# Shaping a nanobody against a DUF7508 domain

The target is a DUF7508 domain-containing protein from a Rhodospirillaceae bacterium: MSIRLDKPWIEFSKQSIDRLTGHLGVYQLANAGKEIIYIGVAGARSRFGLRGELQKWLELDDIATSFFRLEVTMAYKTRHAELLQIFLYDFKRLPLANKNLNVKSMGRLNVG

The starting binder is a nanobody (VHH): EVQLVESGGGLVQAGGSLRLSCVASGIDITLHALAWYRQPPGNERDWVATIVLSLSVEADSVKGRFTVSRDNAKNTLYLQMNSLEPEDTATYYCWDALDNIWGQGTLVTVSS

In silico complex, binder last:
């Protein structure tokens, strides 16, 4: 019952990301070993879609992101939940950047 | 406006129990991956538990003592904390992984 994201990994670079369209969907970031370190979305709150979300990561990249892959879909909420559920089932934890990087950055932003 | 609001924190003696609530407004949380984090005094935020769809996972440090759950009809995430220890003293935050939004936190103090 796996609805995994099995698309090829793309090099995490400005050149690759700037060529993306601004569609909605889901994405995964991976380290050099192609281990998933983040699972995210480009949804209603993503002004420039997948391109914009990945461009933000280029500016904040401090966890050695090497690759990304994505899926264009209007069903991004369901896909995000499925991909995270699969990861939690497999590893009994969140991906590293979902766990660590967002906590440091977003905790300060949420205060206001 | 999307908001997450934690409540239920307070002072409790070691061995006691508390139930935390996180009420979401401005979104329907049914398809969102939701998590609890805690920040002990002077330390970074630590992941406590995640629920996505029908799967919940608690961190090893609280497994068997804490249970994450949710009530989608009330748009609310819960954390049941039993057998509390002084090391559980922290500000507890809820997090919406899909929208990358944090609540403002609720303080739990466990006295010996």
């Amino acid at each position: 019952m796996s609805i995994r994201l099995d698309k090829p990994w793309i090099e995490f670079s400005k050149q690759s990301i700037d060529r993306l369209t601004g569609h909605l969907g889901v994405y995964q970031l991976a380290n050099a070993g192609k281990e998933i370190i983040y699972i995210g979305v480009a949804g209603a709150r993503s002004r420039f879609g997948l391109r914009g979300e990945l461009q933000k990561w280029l500016e904040l990249d401090d966890i050695a992101t090497s690759f990304f892959r994505l899926e264009v879909t209007m069903a991004y909420k369901t896909r995000h939940a499925e991909l995270l559920q699969i990861f939690l089932y497999d590893f009994k934890r969140l991906p590293l950047a979902n766990k660590n990087l967002n906590v440091k950055s977003m905790g300060r932003l949420n205060v206001g | 406006e999307v908001q997450l609001v934690e409540s239920g924190g307070g002072l409790v003696q070691a061995g006691g129990s508390l139930r935390l609530s996180c009420v979401a407004s401005g979104i329907d949380i049914t398809l969102h991956a939701l998590a609890w984090y805690r920040q002990p005094p002077g330390n970074e935020r630590d992941w406590v538990a995640t629920i996505v769809l029908s799967l919940s996972v608690e961190a090893d440090s609280v497994k068997g003592r804490f249970t994450v759950s949710r009530d989608n009809a009330k748009n609310t995430l819960y954390l049941q904390m039993n057998s509390l220890e002084p090391e559980d003293t922290a500000t507890y935050y809820c997090w919406d992984a899909l929208d990358n939004i944090w609540g403002q936190g609720t303080l739990v103090t466990v006295s010996s």

Residues are numbered sequentially along each chain, not by an antibody scheme. Every structure and binding outcome here is a computed prediction, not a measurement.

The site is a helical stretch of the target from K77 to Y89 and the loop that follows. The binder's CDR2 lies along the helix at A81, Q85, L88 and Y89, while CDR1 and CDR3 reach its K77 end. Framework aromatics cover the target loop around L94. Each trial alters the best design so far, called the parent.

## CDR2 and its neighbors along the helix

Trial 1 is V52Y, and its predicted effect on binding is strongly detrimental. The parent's V52 nestles against target A81, Q85 and L88, and its backbone hydrogen-bonds to Q85. With tyrosine, the complex cannot be modeled reliably. The ring is probably too large for a spot so close to the helix.

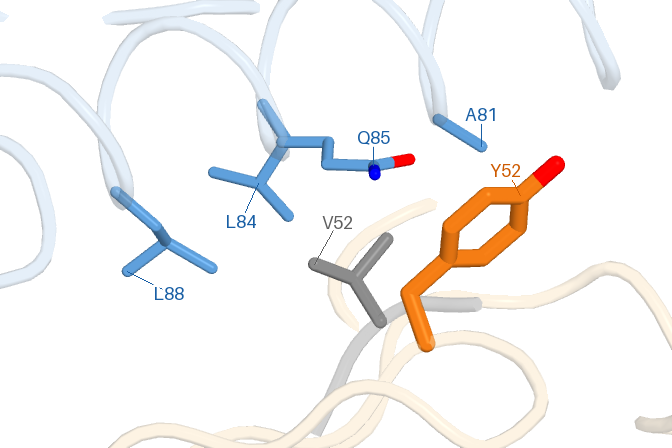
V52Y near target A81, L84, Q85 and L88, with the old side chain gray, the new one orange and target residues blue. These views use one predicted model apiece and draw its polar contacts as dashes; the text goes by what most predictions agree on, which may be fewer bonds.

Trial 2, T50N+N100L, leaves the parent as by far the better predicted binder. Binder T50 rests on target L88, whereas N100 only grazes the target. The variant has no dependable placement. A polar amide may sit poorly beside L88, but the two changes cannot be separated.

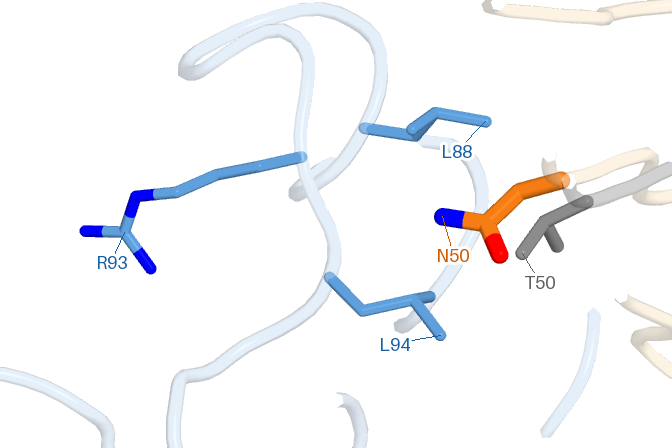
T50N beside target L88, R93 and L94.

Under L55W, in trial 3, predicted binding is worse. Binder L55 touches target Q85, L88 and Y89, and tryptophan keeps Q85 and L88 but loses Y89. The rigid indole seems to follow this surface less well than a branched leucine.

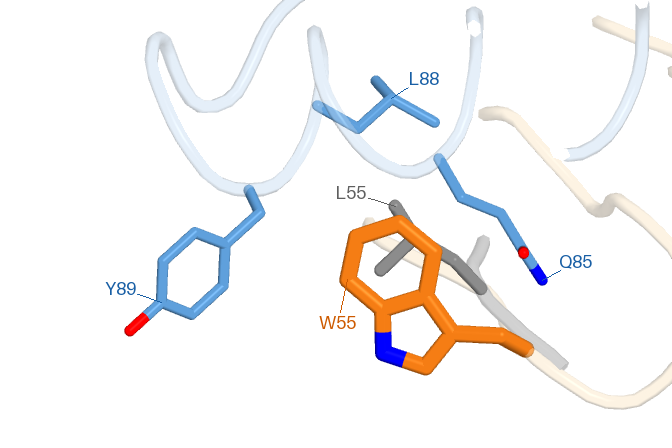
L55W with target Q85, L88 and Y89.

Trial 4 brings L31R+L53P, whose computed effect is severely unfavorable. In the parent, CDR1's L31 leans on target K77, and L53 on A81 and Q85. No trustworthy complex emerges. Arginine could be repelled by the lysine, or proline could distort CDR2.

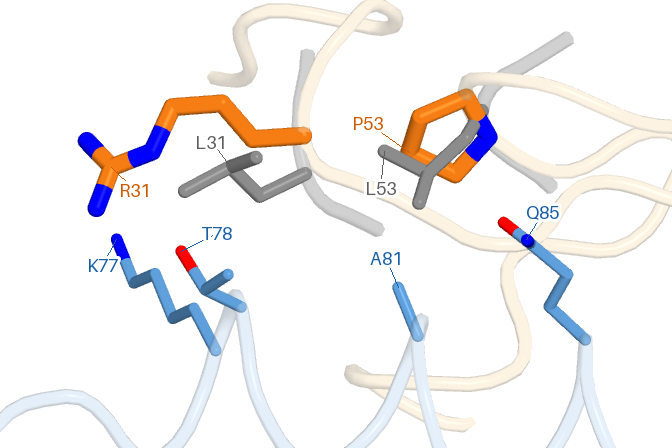
L31R+L53P near target K77, T78, A81 and Q85.

With T50L+L55F, in trial 5, the parent is expected to remain the better binder. L50 keeps target L88 and adds L94, but F55 misses Y89, just as tryptophan did. The binder's V52 also loses its backbone hydrogen bond to Q85. An extra hydrophobic contact evidently does not guarantee a net gain.

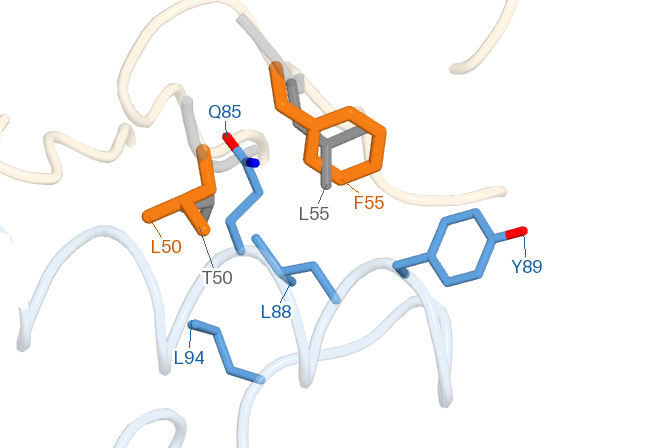
T50L+L55F among target Q85, L88, Y89 and L94.

Under L53I, in trial 6, modeled binding is essentially unaffected. Isoleucine only brushes target A81 and Q85, where leucine made firm contact. That contact may therefore contribute little.

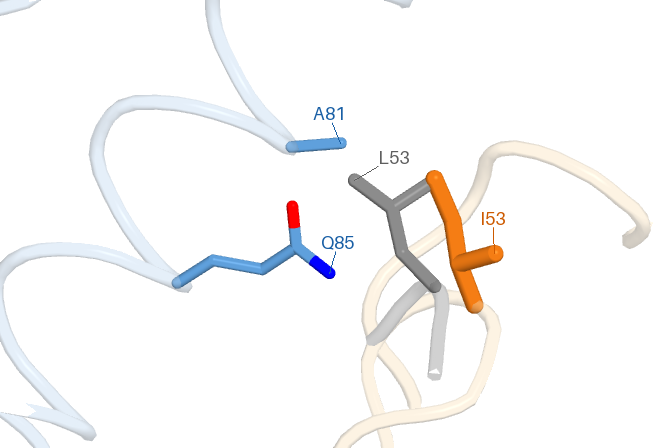
L53I beside target A81 and Q85.

## CDR1, CDR2 and CDR3 around K77 and Q85

Trial 7 is L31I, with a roughly neutral predicted effect. Either side chain can lie against target K77, presumably along its hydrocarbon stem. The binder moves a little, gaining contacts with target L84 and L94 while losing others farther along the loop, and these may cancel.

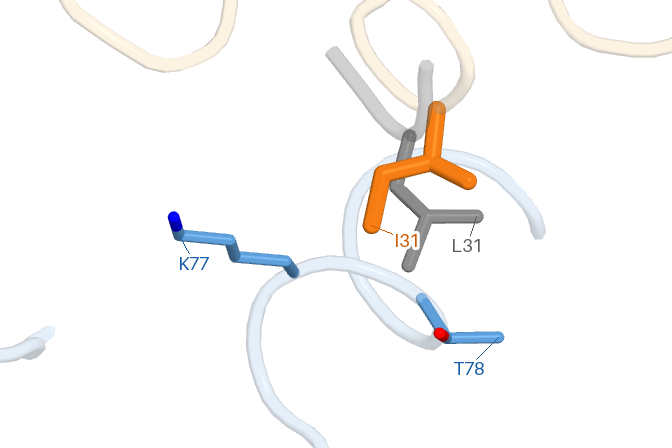
L31I next to target K77 and T78.

Trial 8, V52L, gives a variant that the parent is predicted to outperform. Leucine adds target L84 to valine's contacts, but the backbone hydrogen bond to Q85 disappears, and binder L31 and L53 lose their hold on the helix. Even one extra carbon may prop the binder away from the surface.

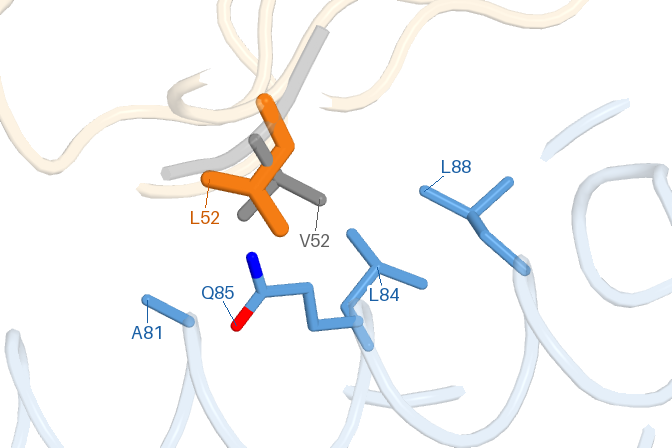
V52L against target A81, L84, Q85 and L88.

Under V52F+L98R, in trial 9, computed binding is much worse. The parent's V52 sits on the helix and its L98 against target K77 and H80, but the variant finds no convincing arrangement. Crowding at 52 would agree with the earlier trials, though a positive charge near K77 could also hurt.

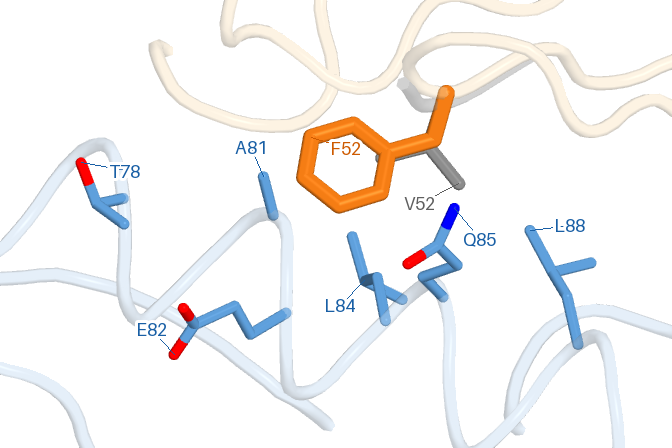
V52F, with the variant laid onto the parent's pose, near target T78, A81, E82, L84, Q85 and L88.

Trial 10 is S54G+L98G, and the modeled effect is highly detrimental. Binder position 54 skims target Q85 before and after, while G98 keeps only faint contact with K77 and H80. The binder slides, separating its L31 from K77 and its T50 from L88. The glycines may leave the loops too flexible.

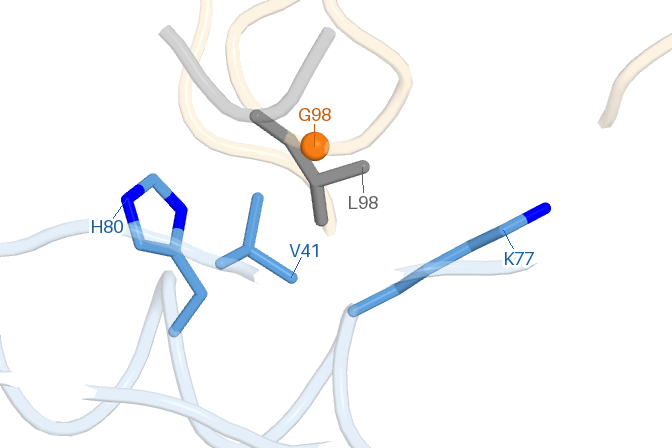
L98G near target V41, K77 and H80.

With L98A+I101T, in trial 11, the parent stays far ahead in predicted binding. Alanine shortens the side chain that met target K77 and H80, and threonine replaces one that hardly reached target R45. The resulting model is too uncertain to show which change matters.

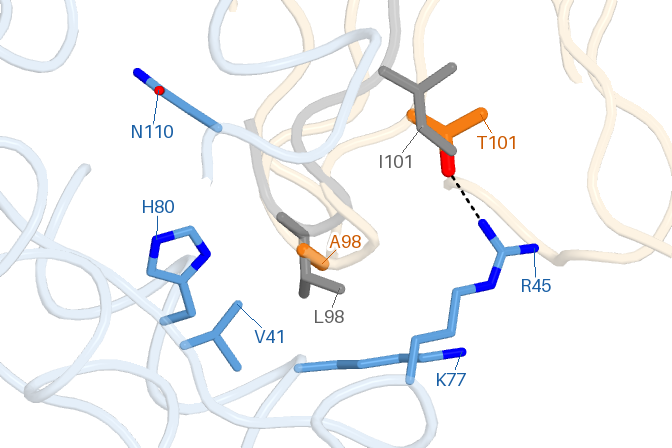
L98A+I101T near target V41, R45, K77, H80 and N110.

## The edges of CDR2

Under V57T, in trial 12, expected binding is about the same. Valine touches target L88 and K92, while the similarly shaped but more polar threonine keeps only K92. Binder L55 also slips off Y89, so losing that contact cannot alone explain the results with aromatics at 55.

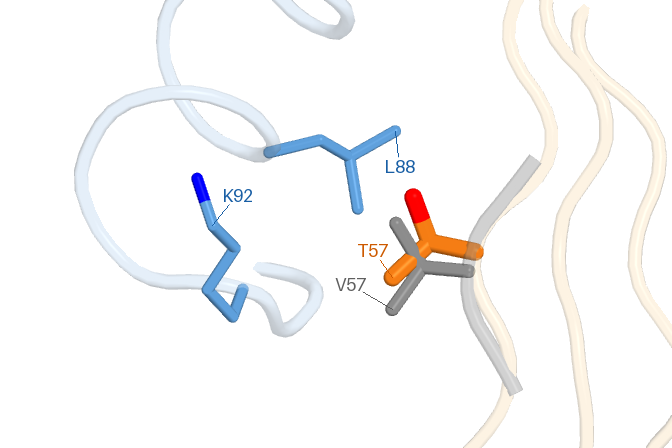
V57T with target L88 and K92.

Trial 13 is L53S, and its predicted effect is close to neutral. Serine gives up target A81 and scarcely reaches Q85, and the backbone hydrogen bond from binder V52 goes too. Neither the leucine nor that bond appears indispensable.

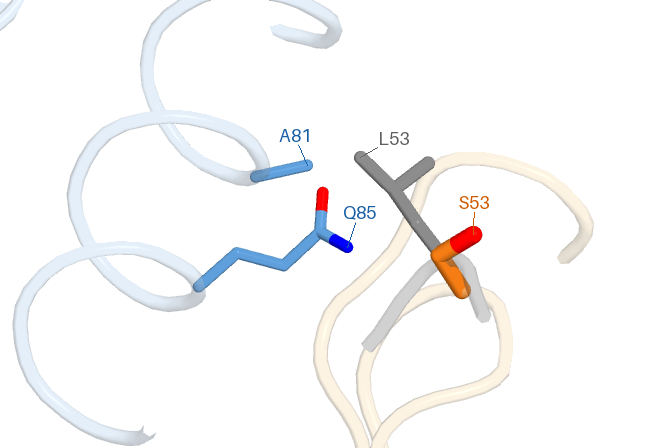
L53S beside target A81 and Q85.

## CDR3 and CDR2, between helix and loop

Trial 14, A97F+D99Y, is predicted to outperform the parent. The binder's A97 made only glancing contact with target H80 and L84, whereas F97 presses against target L84, L94 and N98. Y99 meets target R45, as the aspartate did. The binder resettles, bringing its L53 to target E82 and giving up V52's hydrogen bond.

The phenyl ring plausibly fills a hydrophobic gap between helix and loop, although neither change is tested alone. Both are carried forward in the new parent.

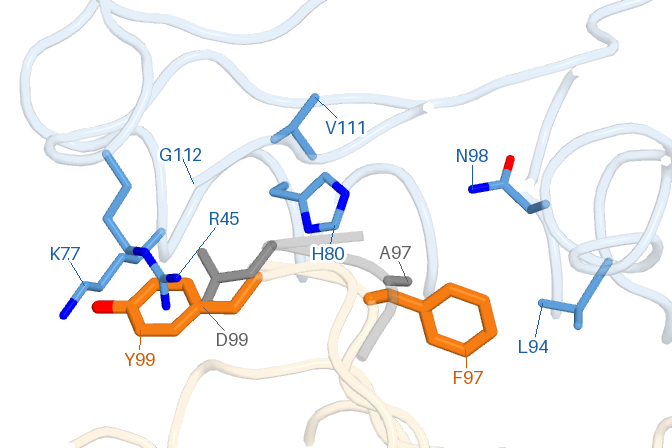
A97F+D99Y among target R45, K77, H80, L94, N98, V111 and G112.

Under V52D+W95I, in trial 15, predicted binding is far worse. The binder docks differently: D52 leaves target A81 and Q85, forming a salt bridge with target K99 and a hydrogen bond to the backbone of L94. Binder W95 touched target L101, but I95 has no lasting partner. Attractive polar bonds apparently fail to repay the loss of the original fit.

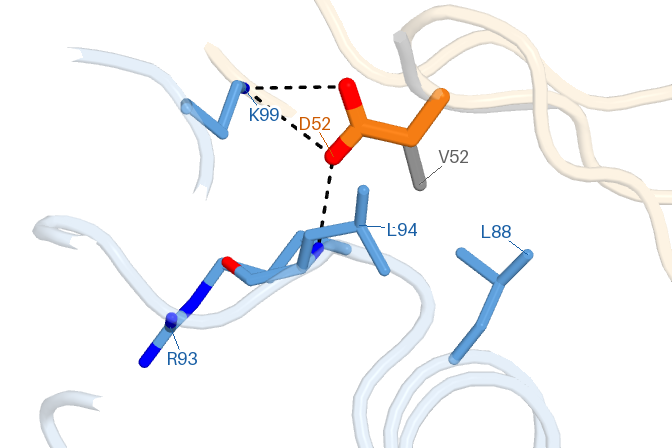
V52D, with the parent laid onto the new pose, near target L88, R93, L94 and K99.

Trial 16 is L53F, and its computed effect is roughly neutral. Phenylalanine meets target A81, E82 and Q85, just as leucine does in this parent. With serine and isoleucine also tolerated, position 53 probably has room to spare.

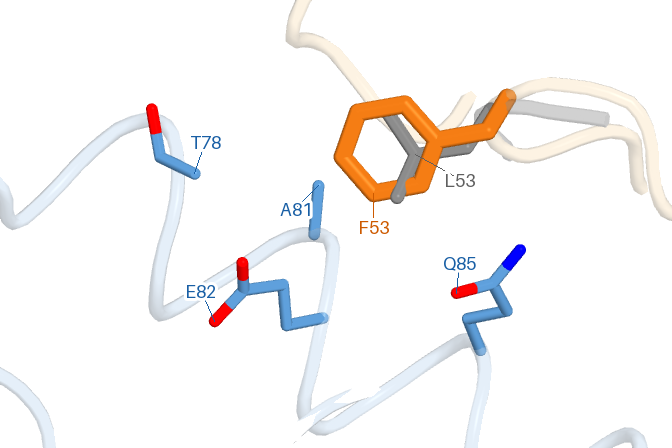
L53F with target T78, A81, E82 and Q85.

With V52L+L53T, in trial 17, the parent is expected to be much the better binder. Both original residues touch target A81 and Q85, and the variant cannot be placed with confidence. V52L was unfavorable by itself earlier, making it the likelier cause, though threonine may add to the damage.

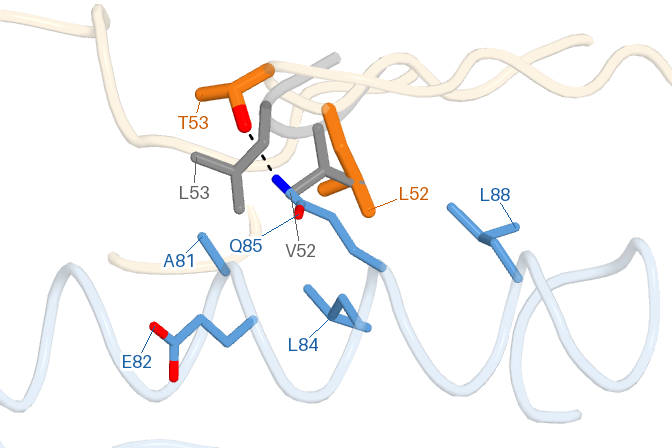
V52L+L53T near target A81, E82, L84, Q85 and L88.

Under L98N, in trial 18, predicted binding is better. Leucine lay against target V41, K77 and H80, while asparagine only lightly meets H80, L84 and the target's own N98. The binder readjusts so that its L31 reaches target A81, A33 reaches L94 and V52 reaches L84, while its Y37 loses hydrogen bonds to the target loop.

The gain may come from this reseating, since the asparagine itself touches so little. Glycine and alanine were tried here only alongside other changes and before A97F+D99Y, so they are no direct comparison. L98N joins the parent.

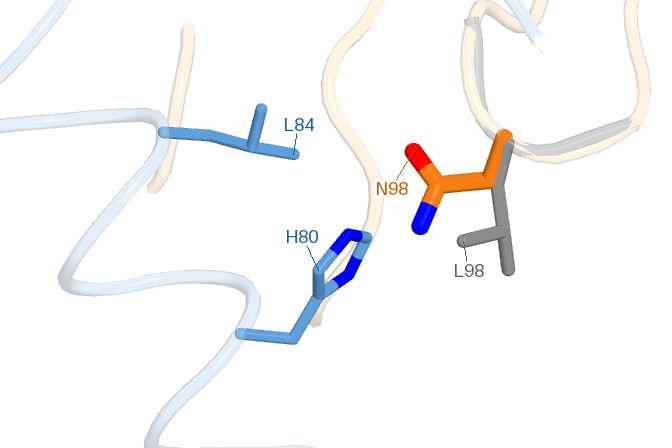
L98N, with the previous parent laid onto the new pose, near target H80 and L84.

Trial 19 is L55R, and its predicted effect is sharply detrimental. Binder L55 sits against target Q85, L88 and Y89, and with arginine no reliable complex is found. A long, charged side chain likely suits this largely nonpolar patch poorly, especially with target K92 nearby.

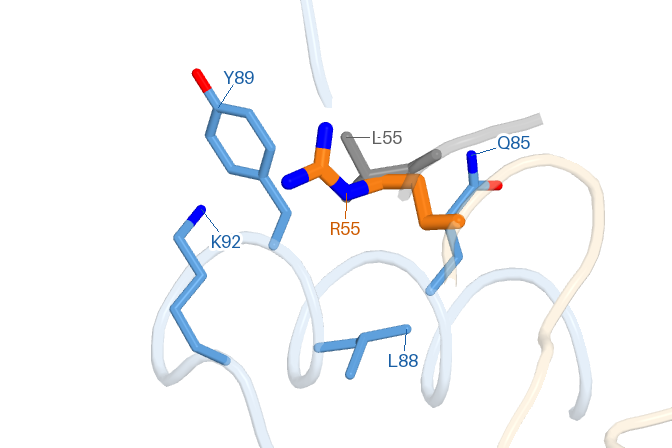
L55R near target Q85, L88, Y89 and K92.

## What this target wants

The best design overall carries A97F+D99Y+L98N. It is predicted to bind far better than the starting nanobody, and its interface is modeled with confidence.

Its sequence is: EVQLVESGGGLVQAGGSLRLSCVASGIDITLHALAWYRQPPGNERDWVATIVLSLSVEADSVKGRFTVSRDNAKNTLYLQMNSLEPEDTATYYCWDFNYNIWGQGTLVTVSS

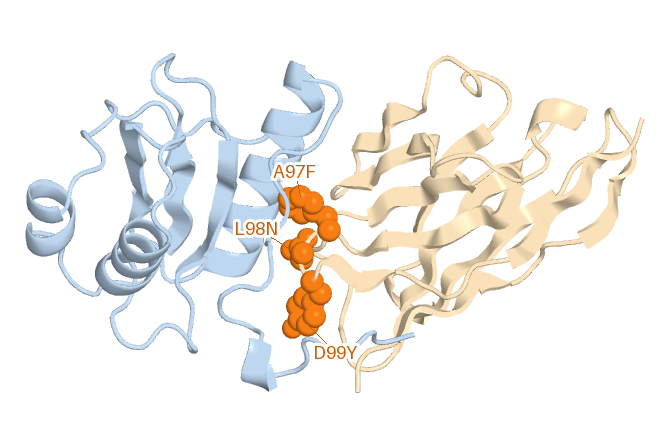
The whole final complex, with the target pale blue, the binder pale orange and side chains that differ from the start as orange spheres.

The predictions favor close, mostly nonpolar coverage of target L84, L88 and L94. Binder F97 spans L84 and the loop from L94 to A97, with A33 and T50 also meeting L94. The best design pairs this aromatic at 97 with tyrosine at 99, whose own contribution is unknown. At 98, asparagine is favored over leucine in that setting.

Along the helix, the models prefer a compact valine at binder position 52, its backbone hydrogen-bonded to target Q85 in the final design, and leucine at 55 against Q85, L88 and Y89. Other positions look more forgiving: 31 accepts leucine or isoleucine beside target K77, 57 accepts valine or threonine, and 53 tolerates anything tried alone, from serine to phenylalanine.

The predictions argue against larger residues at 52 and against aromatics or arginine at 55. Aspartate at 52, replacements for T50, proline or glycine in the loops, and arginine near target K77 also merit caution, though each fared poorly only in combination with another change.